Substitutions in a nanobody against a bacterial transcriptional repressor

The target was a bacterial transcriptional repressor, possibly a single domain of it: MGVTSKRDAMVQGMREAGLKMTPQRLAIVGELADDPTHPTAQELYDRLQPAMPTMSFATVYNTLSALAEAGLVTPRALTTGGTRFDPNVVPHDHAVCDVCGVVTDIRRVDTPPVSVPDGFVIRAVERVYRGLCARCATA

The starting nanobody, numbered sequentially like the target and not by an antibody scheme, was: QLQLVESGGGLVQAGGSMRLSCAASGSFSNVLDGWHRQAPGKQRELVAAIFDDRTPYDDSVKGRFTISRDNTKNTVYLQMNSLKVEDTAVYYCARAVLGGGVKLYWGQGTQVTVSS

Co-folded model of the target and the binder:
């Protein structure tokens, strides 16, 4: 019974990785797990601190770092505003709006093979599509 | 549109007990509930919180106060025992709805006055 939410799956991953389960860390995961915008540490801190005044920026940053080391989030350099944390661990691409900076996940589709130098072994592909979101394109 | 309604405050003698209730109008998962208090001339402070199975307390109330939640009534409680004059404050319940941006809702507050 019961559909496992993205939050519950991330909490289970934290347990399996041996991460200490503090109330602050649970609140960070509760806010992050379903966030499609891939927030920065500062954005998460600003959102949570009023509800949990004992939350420090260091706690947010160290939690995100521990999650990244455990493979539960992926740090991304998608915008000029600093590292963003992507909770979606399924392989995917990103679209970034050049005007408003909005980040959207894109389903990865097959593309034609690329030519690589002899002996080069591809271990990862990261694609970012830059352009205009619908809102900015019609402004 | 979430509404929080506190009840249970009032006057009590030191050493006494009181239970505050906070009825919420919506049913949500992924919520952090808490009780805050504000004494005259002081900043509002978090007294107790509940999120999943975790219930952190401020050190000044640990062992004397207990937060609990009844999900069938969507109601959060604060049981306050061994009350001290220093516990006199307006007590506010708060609910933070998490996921995709925190929405923080406050009750209107209920006065607790502890007399010596």
């Amino acid at each position: 019974m019961g559909v496992t939410s993205k939050r519950d799956a991330m909490v289970q991953g934290m347990r399996e990785a041996g991460l200490k389960m503090t109330p602050q860390r649970l609140a960070i995961v509760g806010e992050l797990a379903d966030d499609p915008t891939h927030p920065t540490a500062q954005e998460l801190y600003d959102r949570l601190q009023p509800a949990m005044p004992t939350m420090s920026f260091a706690t947010v940053y160290n939690t995100l770092s521990a999650l990244a080391e455990a493979g539960l989030v992926t740090p991304r350099a998608l915008t000029t505003g600093g590292t963003r944390f992507d909770p979606n661990v399924v392989p995917h691409d990103h679209a970034v709006c050049d005007v408003c900076g909005v980040v959207t996940d894109i389903r990865r589709v097959d593309t034609p093979p690329v030519s690589v130098p002899d002996g080069f072994v591809i271990r990862a592909v990261e694609r970012v599509y830059r352009g205009l979101c619908a809102r900015c394109a019609t402004a | 549109q979430l509404q929080l309604v506190e009840s249970g405050g009032g006057l009590v003698q030191a050493g006494g007990s009181m239970r505050l209730s906070c009825a919420a109008s919506g049913s949500f998962s992924n919520v952090l509930d808490g009780w805050h208090r504000q004494a005259p001339g002081k900043q509002r402070e978090l007294v107790a919180a509940i999120f999943d199975d975790r219930t952190p307390y401020d050190d000044s109330v640990k062992g004397r106060f207990t937060i609990s939640r009844d999900n069938t009534k969507n109601t959060v409680y604060l049981q306050m025992n061994s009350l001290k004059v220093e516990d006199t404050a307006v007590y506010y319940c708060a609910r933070a709805v998490l996921g995709g941006g925190v929405k923080l809702y406050w009750g209107q507050g209920t006065q607790v006055t502890v007399s010596s």

Every structure and binding outcome described here was computed, not measured in an experiment.

The first mutant, R54V, was a predicted gain for binding. The starting nanobody had no reliable placement on the target, whereas the mutant docked with V54, in CDR2, against target M21 and L26. Both of these are hydrophobic, so a compact nonpolar side chain probably suited them better than a long, charged arginine. This mutant became the parent, the design on which further substitutions were made.

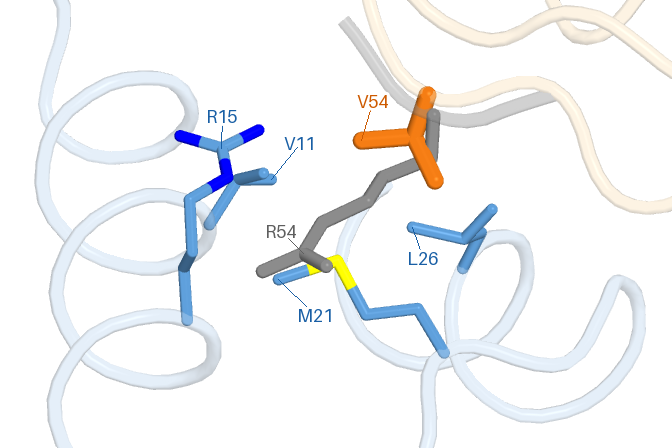
R54V is shown near target M21 and L26 with the old binder laid onto the new pose, the old side chain in gray, the new one in orange and target residues in blue. Here and below, any dashes link polar atoms that lie close in one sampled model; the discussion ignores those that don't recur across predictions.

Against the target, the L98V form was predicted to perform better than the parent. In CDR3, L98 had rested on target A27 and G30, and valine kept that footing while adding target E31. The surroundings adjusted too: binder F51 left target R7 for P23 and A27, binder V54 picked up target T22, and binder L46 and A49 came away from target P23. The benefit may have come from this reseating on the target's helix as much as from the valine itself. L98V was carried forward.

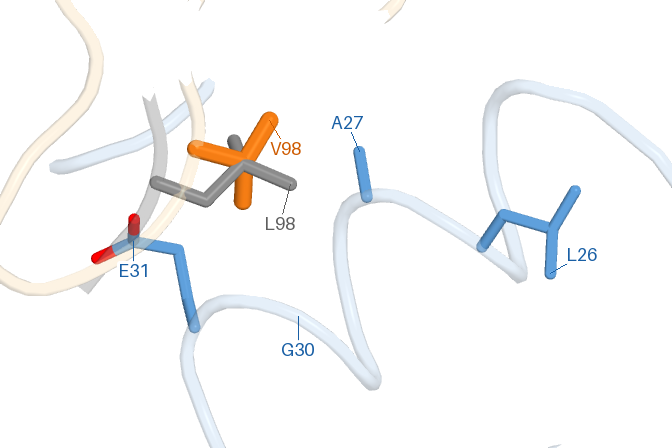
L98V is shown with target L26, A27, G30 and E31.

F51I made predicted binding much weaker. The ring of F51, in CDR2, had lain across target P23, L26 and A27, and with isoleucine the nanobody no longer had a dependable pose. Isoleucine is also hydrophobic, but it is smaller and branches close to the backbone, so it perhaps could not fill the same space in this parent. Phenylalanine stayed.

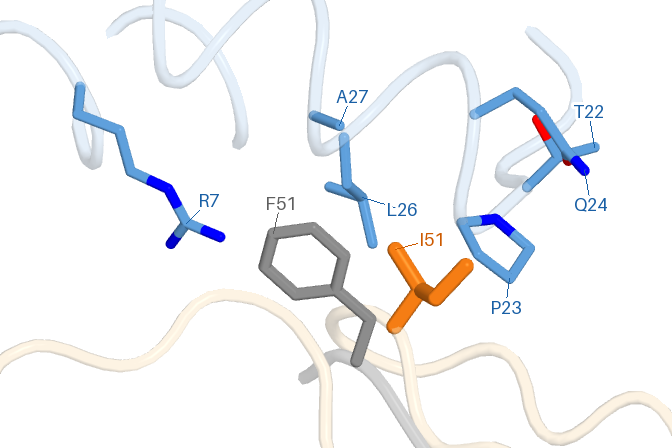
F51I is laid onto the parent's pose beside target P23, L26 and A27.

For V54H, the computed binding outlook was strongly negative. Binder V54 had nestled among target M21, T22, P23 and L26, but the histidine mutant could not be placed with any certainty. Histidine, like the original arginine, is larger and more polar than valine, which suggested that this spot favored a small hydrophobic group. The parent was retained.

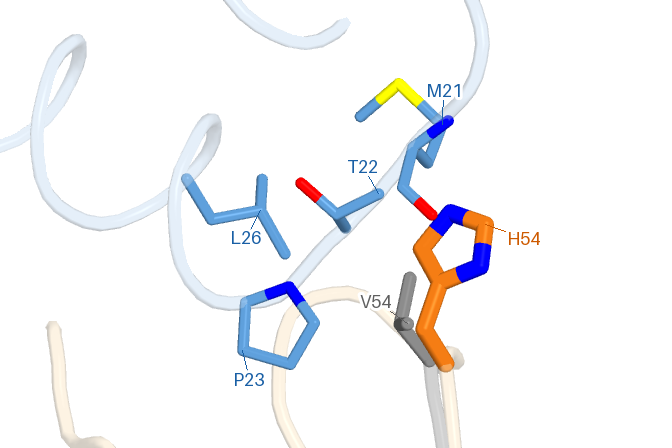
V54H is overlaid on the parent's pose with target M21, T22, P23 and L26.

D52R was a large predicted loss for binding. In CDR2, D52 had formed a salt bridge with target R7, and reversing its charge left no convincing complex. The likely reason was that an attraction had been exchanged for repulsion between arginines, with extra bulk to accommodate as well. Aspartate was kept.

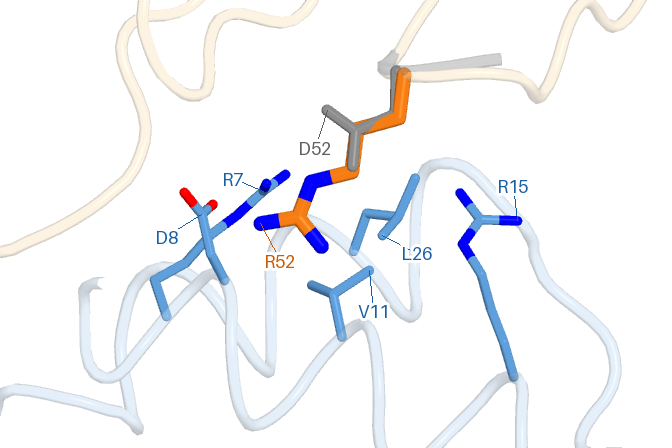
D52R is laid onto the parent's pose near target R7, D8, V11 and R15.

The F51R form was expected to perform far worse than the parent against the target. Where binder F51 had covered target P23, L26 and A27, arginine gave no trustworthy binding mode. Burying a charge is costly without a partner to offset it, and this nonpolar patch presumably offered none. The substitution was dropped.

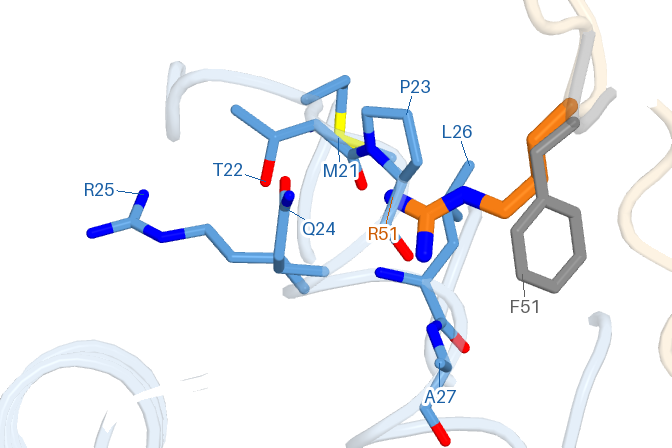
F51R is superimposed on the parent's pose along the target stretch from M21 to A27.

G100H made modelled binding little different. In CDR3, G100 had only grazed target E31, and histidine did the same. The position appeared to have room for a larger side chain, but nothing for a histidine to grip. With no advantage to the mutant, the parent remained in place.

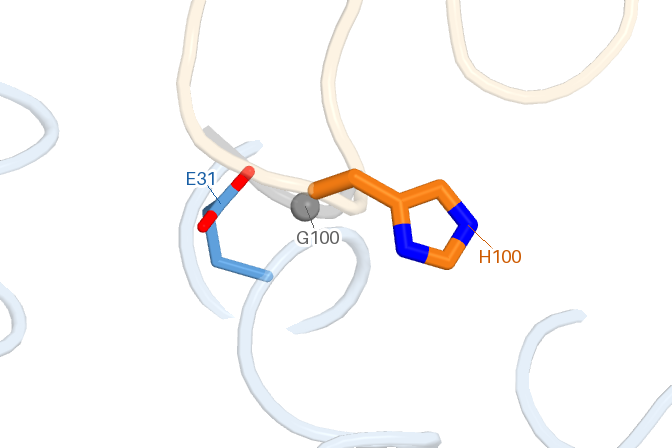
G100H is shown next to target E31.

The predicted outlook for G101Y was very unfavorable. Binder G101, also in CDR3, had hydrogen-bonded to target E31 through its backbone, and the tyrosine mutant had no well-defined pose. A backbone contact can still depend on the side chain: glycine permits turns and close approaches that other residues resist, and tyrosine may have prevented either. It was not carried forward.

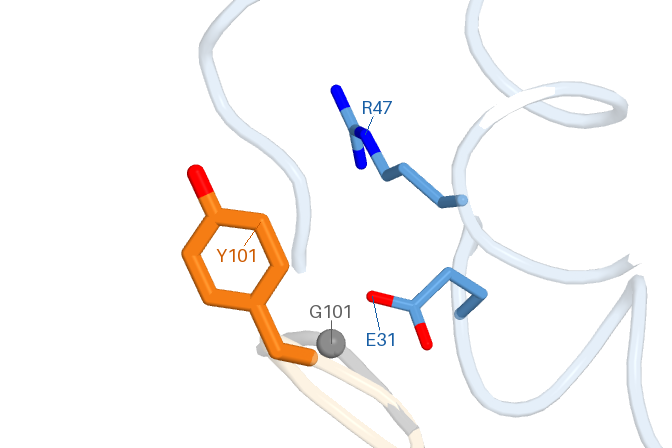
G101Y is shown with target E31 and R47.

G101K was a heavy loss for predicted binding. Lysine might have seemed a natural partner for target E31, yet the parent's backbone hydrogen bond to that residue gave way to an uncertain placement of the whole nanobody. That an aromatic and a charged side chain fared alike pointed to a need for glycine's small size or flexibility. Binder G101 stayed.

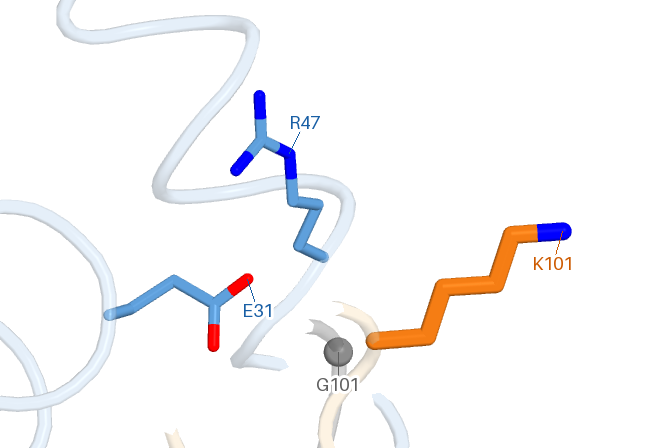
G101K is shown beside target E31 and R47.

Against the target, the D53L+V54H+G99H+G100Y form was computed to perform far worse than the parent. In the parent's CDR2, D53 had made a salt bridge with target R15 and V54 had sat on the patch around target M21 and L26. In its CDR3, the G99 backbone had hydrogen-bonded to target E31, which binder G100 merely brushed. The mutant yielded no credible pose. V54H had been very damaging alone and could have sufficed here, so little could be concluded about the other three substitutions. None was kept.

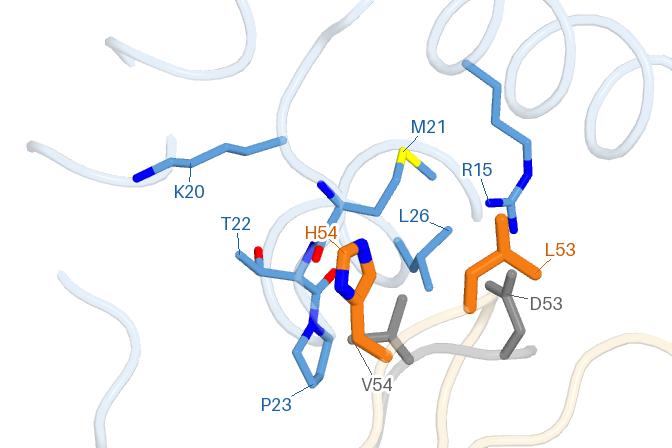
V54H and D53L are laid onto the parent's pose near target R15, M21, P23 and L26.

P56Y made predicted binding stronger. Proline and tyrosine at this CDR2 position both leaned on target P23, so the contact changes lay elsewhere. Binder H36 gained target P53, binder L46 gained target M52, and binder V102 moved from target A51 to R47. Meanwhile binder V98 lost target A27, and binder D53 lost its salt bridge with target R15, which was apparently dispensable. Replacing a rigid proline may have let the nanobody settle differently against the target's R47 to P53 stretch. This mutant became the parent.

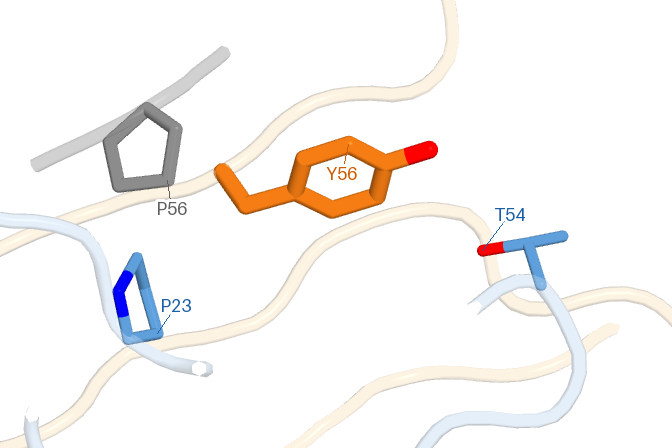
P56Y is shown with target P23 and T54.

For F51I, made this time on the Y56 parent, the computed outlook was strongly negative. Binder I51 still met target P23 and L26 but did not reach A27 as phenylalanine had. The nanobody also shifted on the target, and its Y56 lost contact with target P23. In this setting the ring at binder position 51 seemed to help hold the surrounding contacts in register. The parent was unchanged.

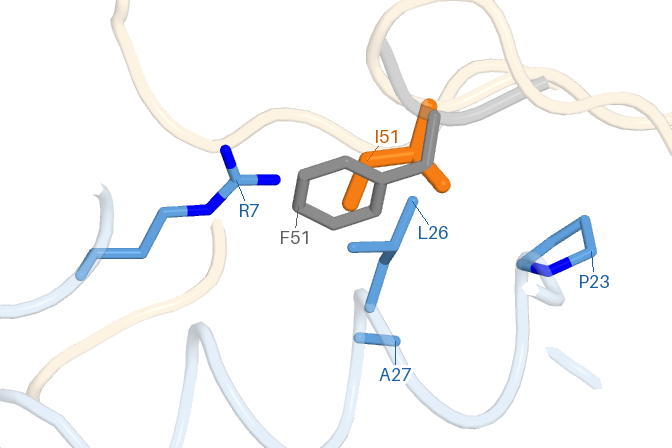
F51I is shown among target R7, P23, L26 and A27.

G99R was a large loss for modelled binding. Arginine preserved the hydrogen bond from this CDR3 backbone to target E31. The change appeared in CDR1, where N30 gave up its hydrogen bond to the backbone of target G30 and formed one with target R7. That exchange did not clearly explain so large a drop. Glycine was retained.

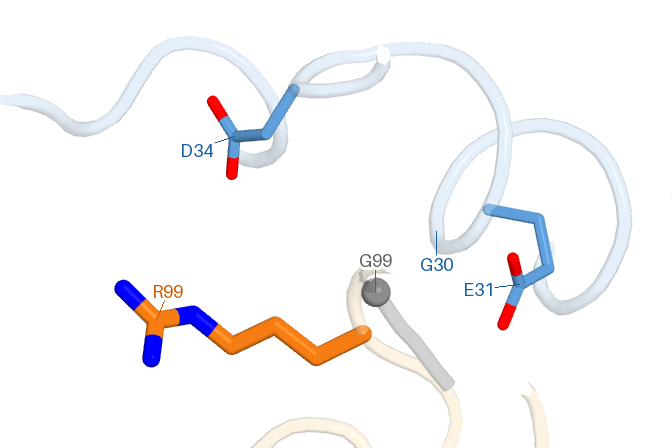
G99R is shown with target G30, E31 and D34.

Against the target, the F51I+Y56K+Y57E+V98L form was predicted to perform better than the parent. Binder I51 again touched target P23 and L26 without A27, while binder K56 took over the tyrosine's contact with target P23. Neither tyrosine nor glutamate at CDR2 position 57 engaged the target consistently. The restored L98 in CDR3 kept target G30 and traded E31 for A27, and framework L46 gained target P53.

F51I had twice been very harmful alone, so its effect evidently depended on its company. Possibly binder L98 covered the target A27 surface that isoleucine vacated, while lysine's flexible chain held target P23 where tyrosine had slipped. No single substitution could be credited, and all four were carried forward together.

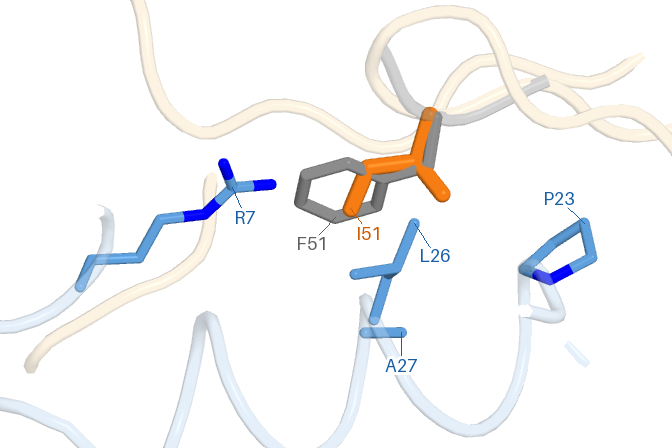
The F51I substitution of the combined mutant is shown with target R7, P23, L26 and A27.

V54I+K56R+L98G+G100E made expected binding much weaker. The parent had set V54 on target M21, T22, P23 and L26, its K56 on target P23, and its L98 on target A27 and G30, but the mutant could not be docked reliably. Glycine at binder position 98 removed a packing side chain, and glutamate at 100 may have been repelled by nearby target E31. Even the conservative changes at 54 and 56 added bulk. These possible causes could not be separated, and the parent was kept.

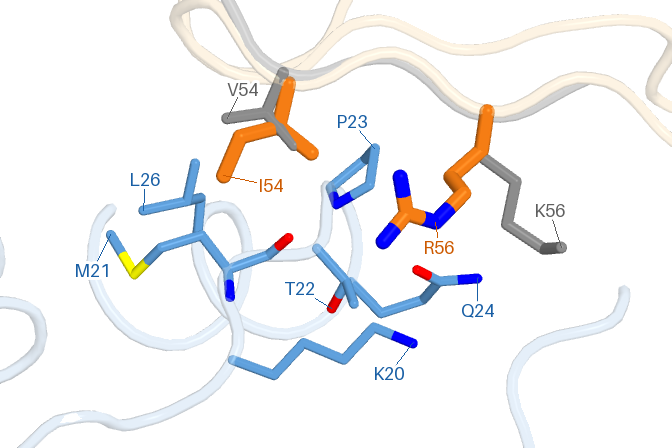
V54I and K56R are laid onto the parent's pose near target M21, T22, P23 and L26.

The best design overall was the F51I+Y56K+Y57E+V98L mutant, which differed from the start by F51I+R54V+P56K+Y57E. It had a confidently modelled interface and was predicted to bind far better than the start. Its sequence was: QLQLVESGGGLVQAGGSMRLSCAASGSFSNVLDGWHRQAPGKQRELVAAIIDDVTKEDDSVKGRFTISRDNTKNTVYLQMNSLKVEDTAVYYCARAVLGGGVKLYWGQGTQVTVSS

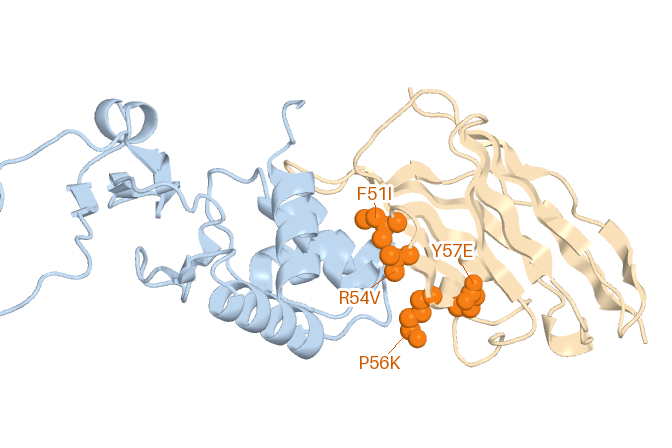
The whole final complex is shown with the target in pale blue, the binder in pale orange and the side chains that differ from the start as orange spheres.

Taken together, the predictions favored nonpolar cover for the target surface running from M21 to G30. On the binder, that meant a compact valine at 54, valine or leucine at 98, and a hydrophobic residue at 51, where isoleucine served in place of phenylalanine only alongside K56, E57 and L98. At binder position 56, tyrosine improved on proline, and lysine suited the final combination. Polar contacts flanked this core: binder D52 paired with target R7, binder N30 bonded to the backbone of target G30, and the backbones of binder G99 and G101 bonded to target E31. Binder L32, L46, V102 and L104 covered the target's R47 to P53 stretch, although they were never varied.

The predictions disfavored arginine at binder positions 51, 52 and 54, histidine at 54, and large side chains in place of the glycines at 99 and 101, while position 100 tolerated histidine. Above all, they favored a binder with closely fitted hydrophobic side chains over target P23 and L26, an acidic residue facing target R7, and a glycine-rich CDR3 turn against target E31.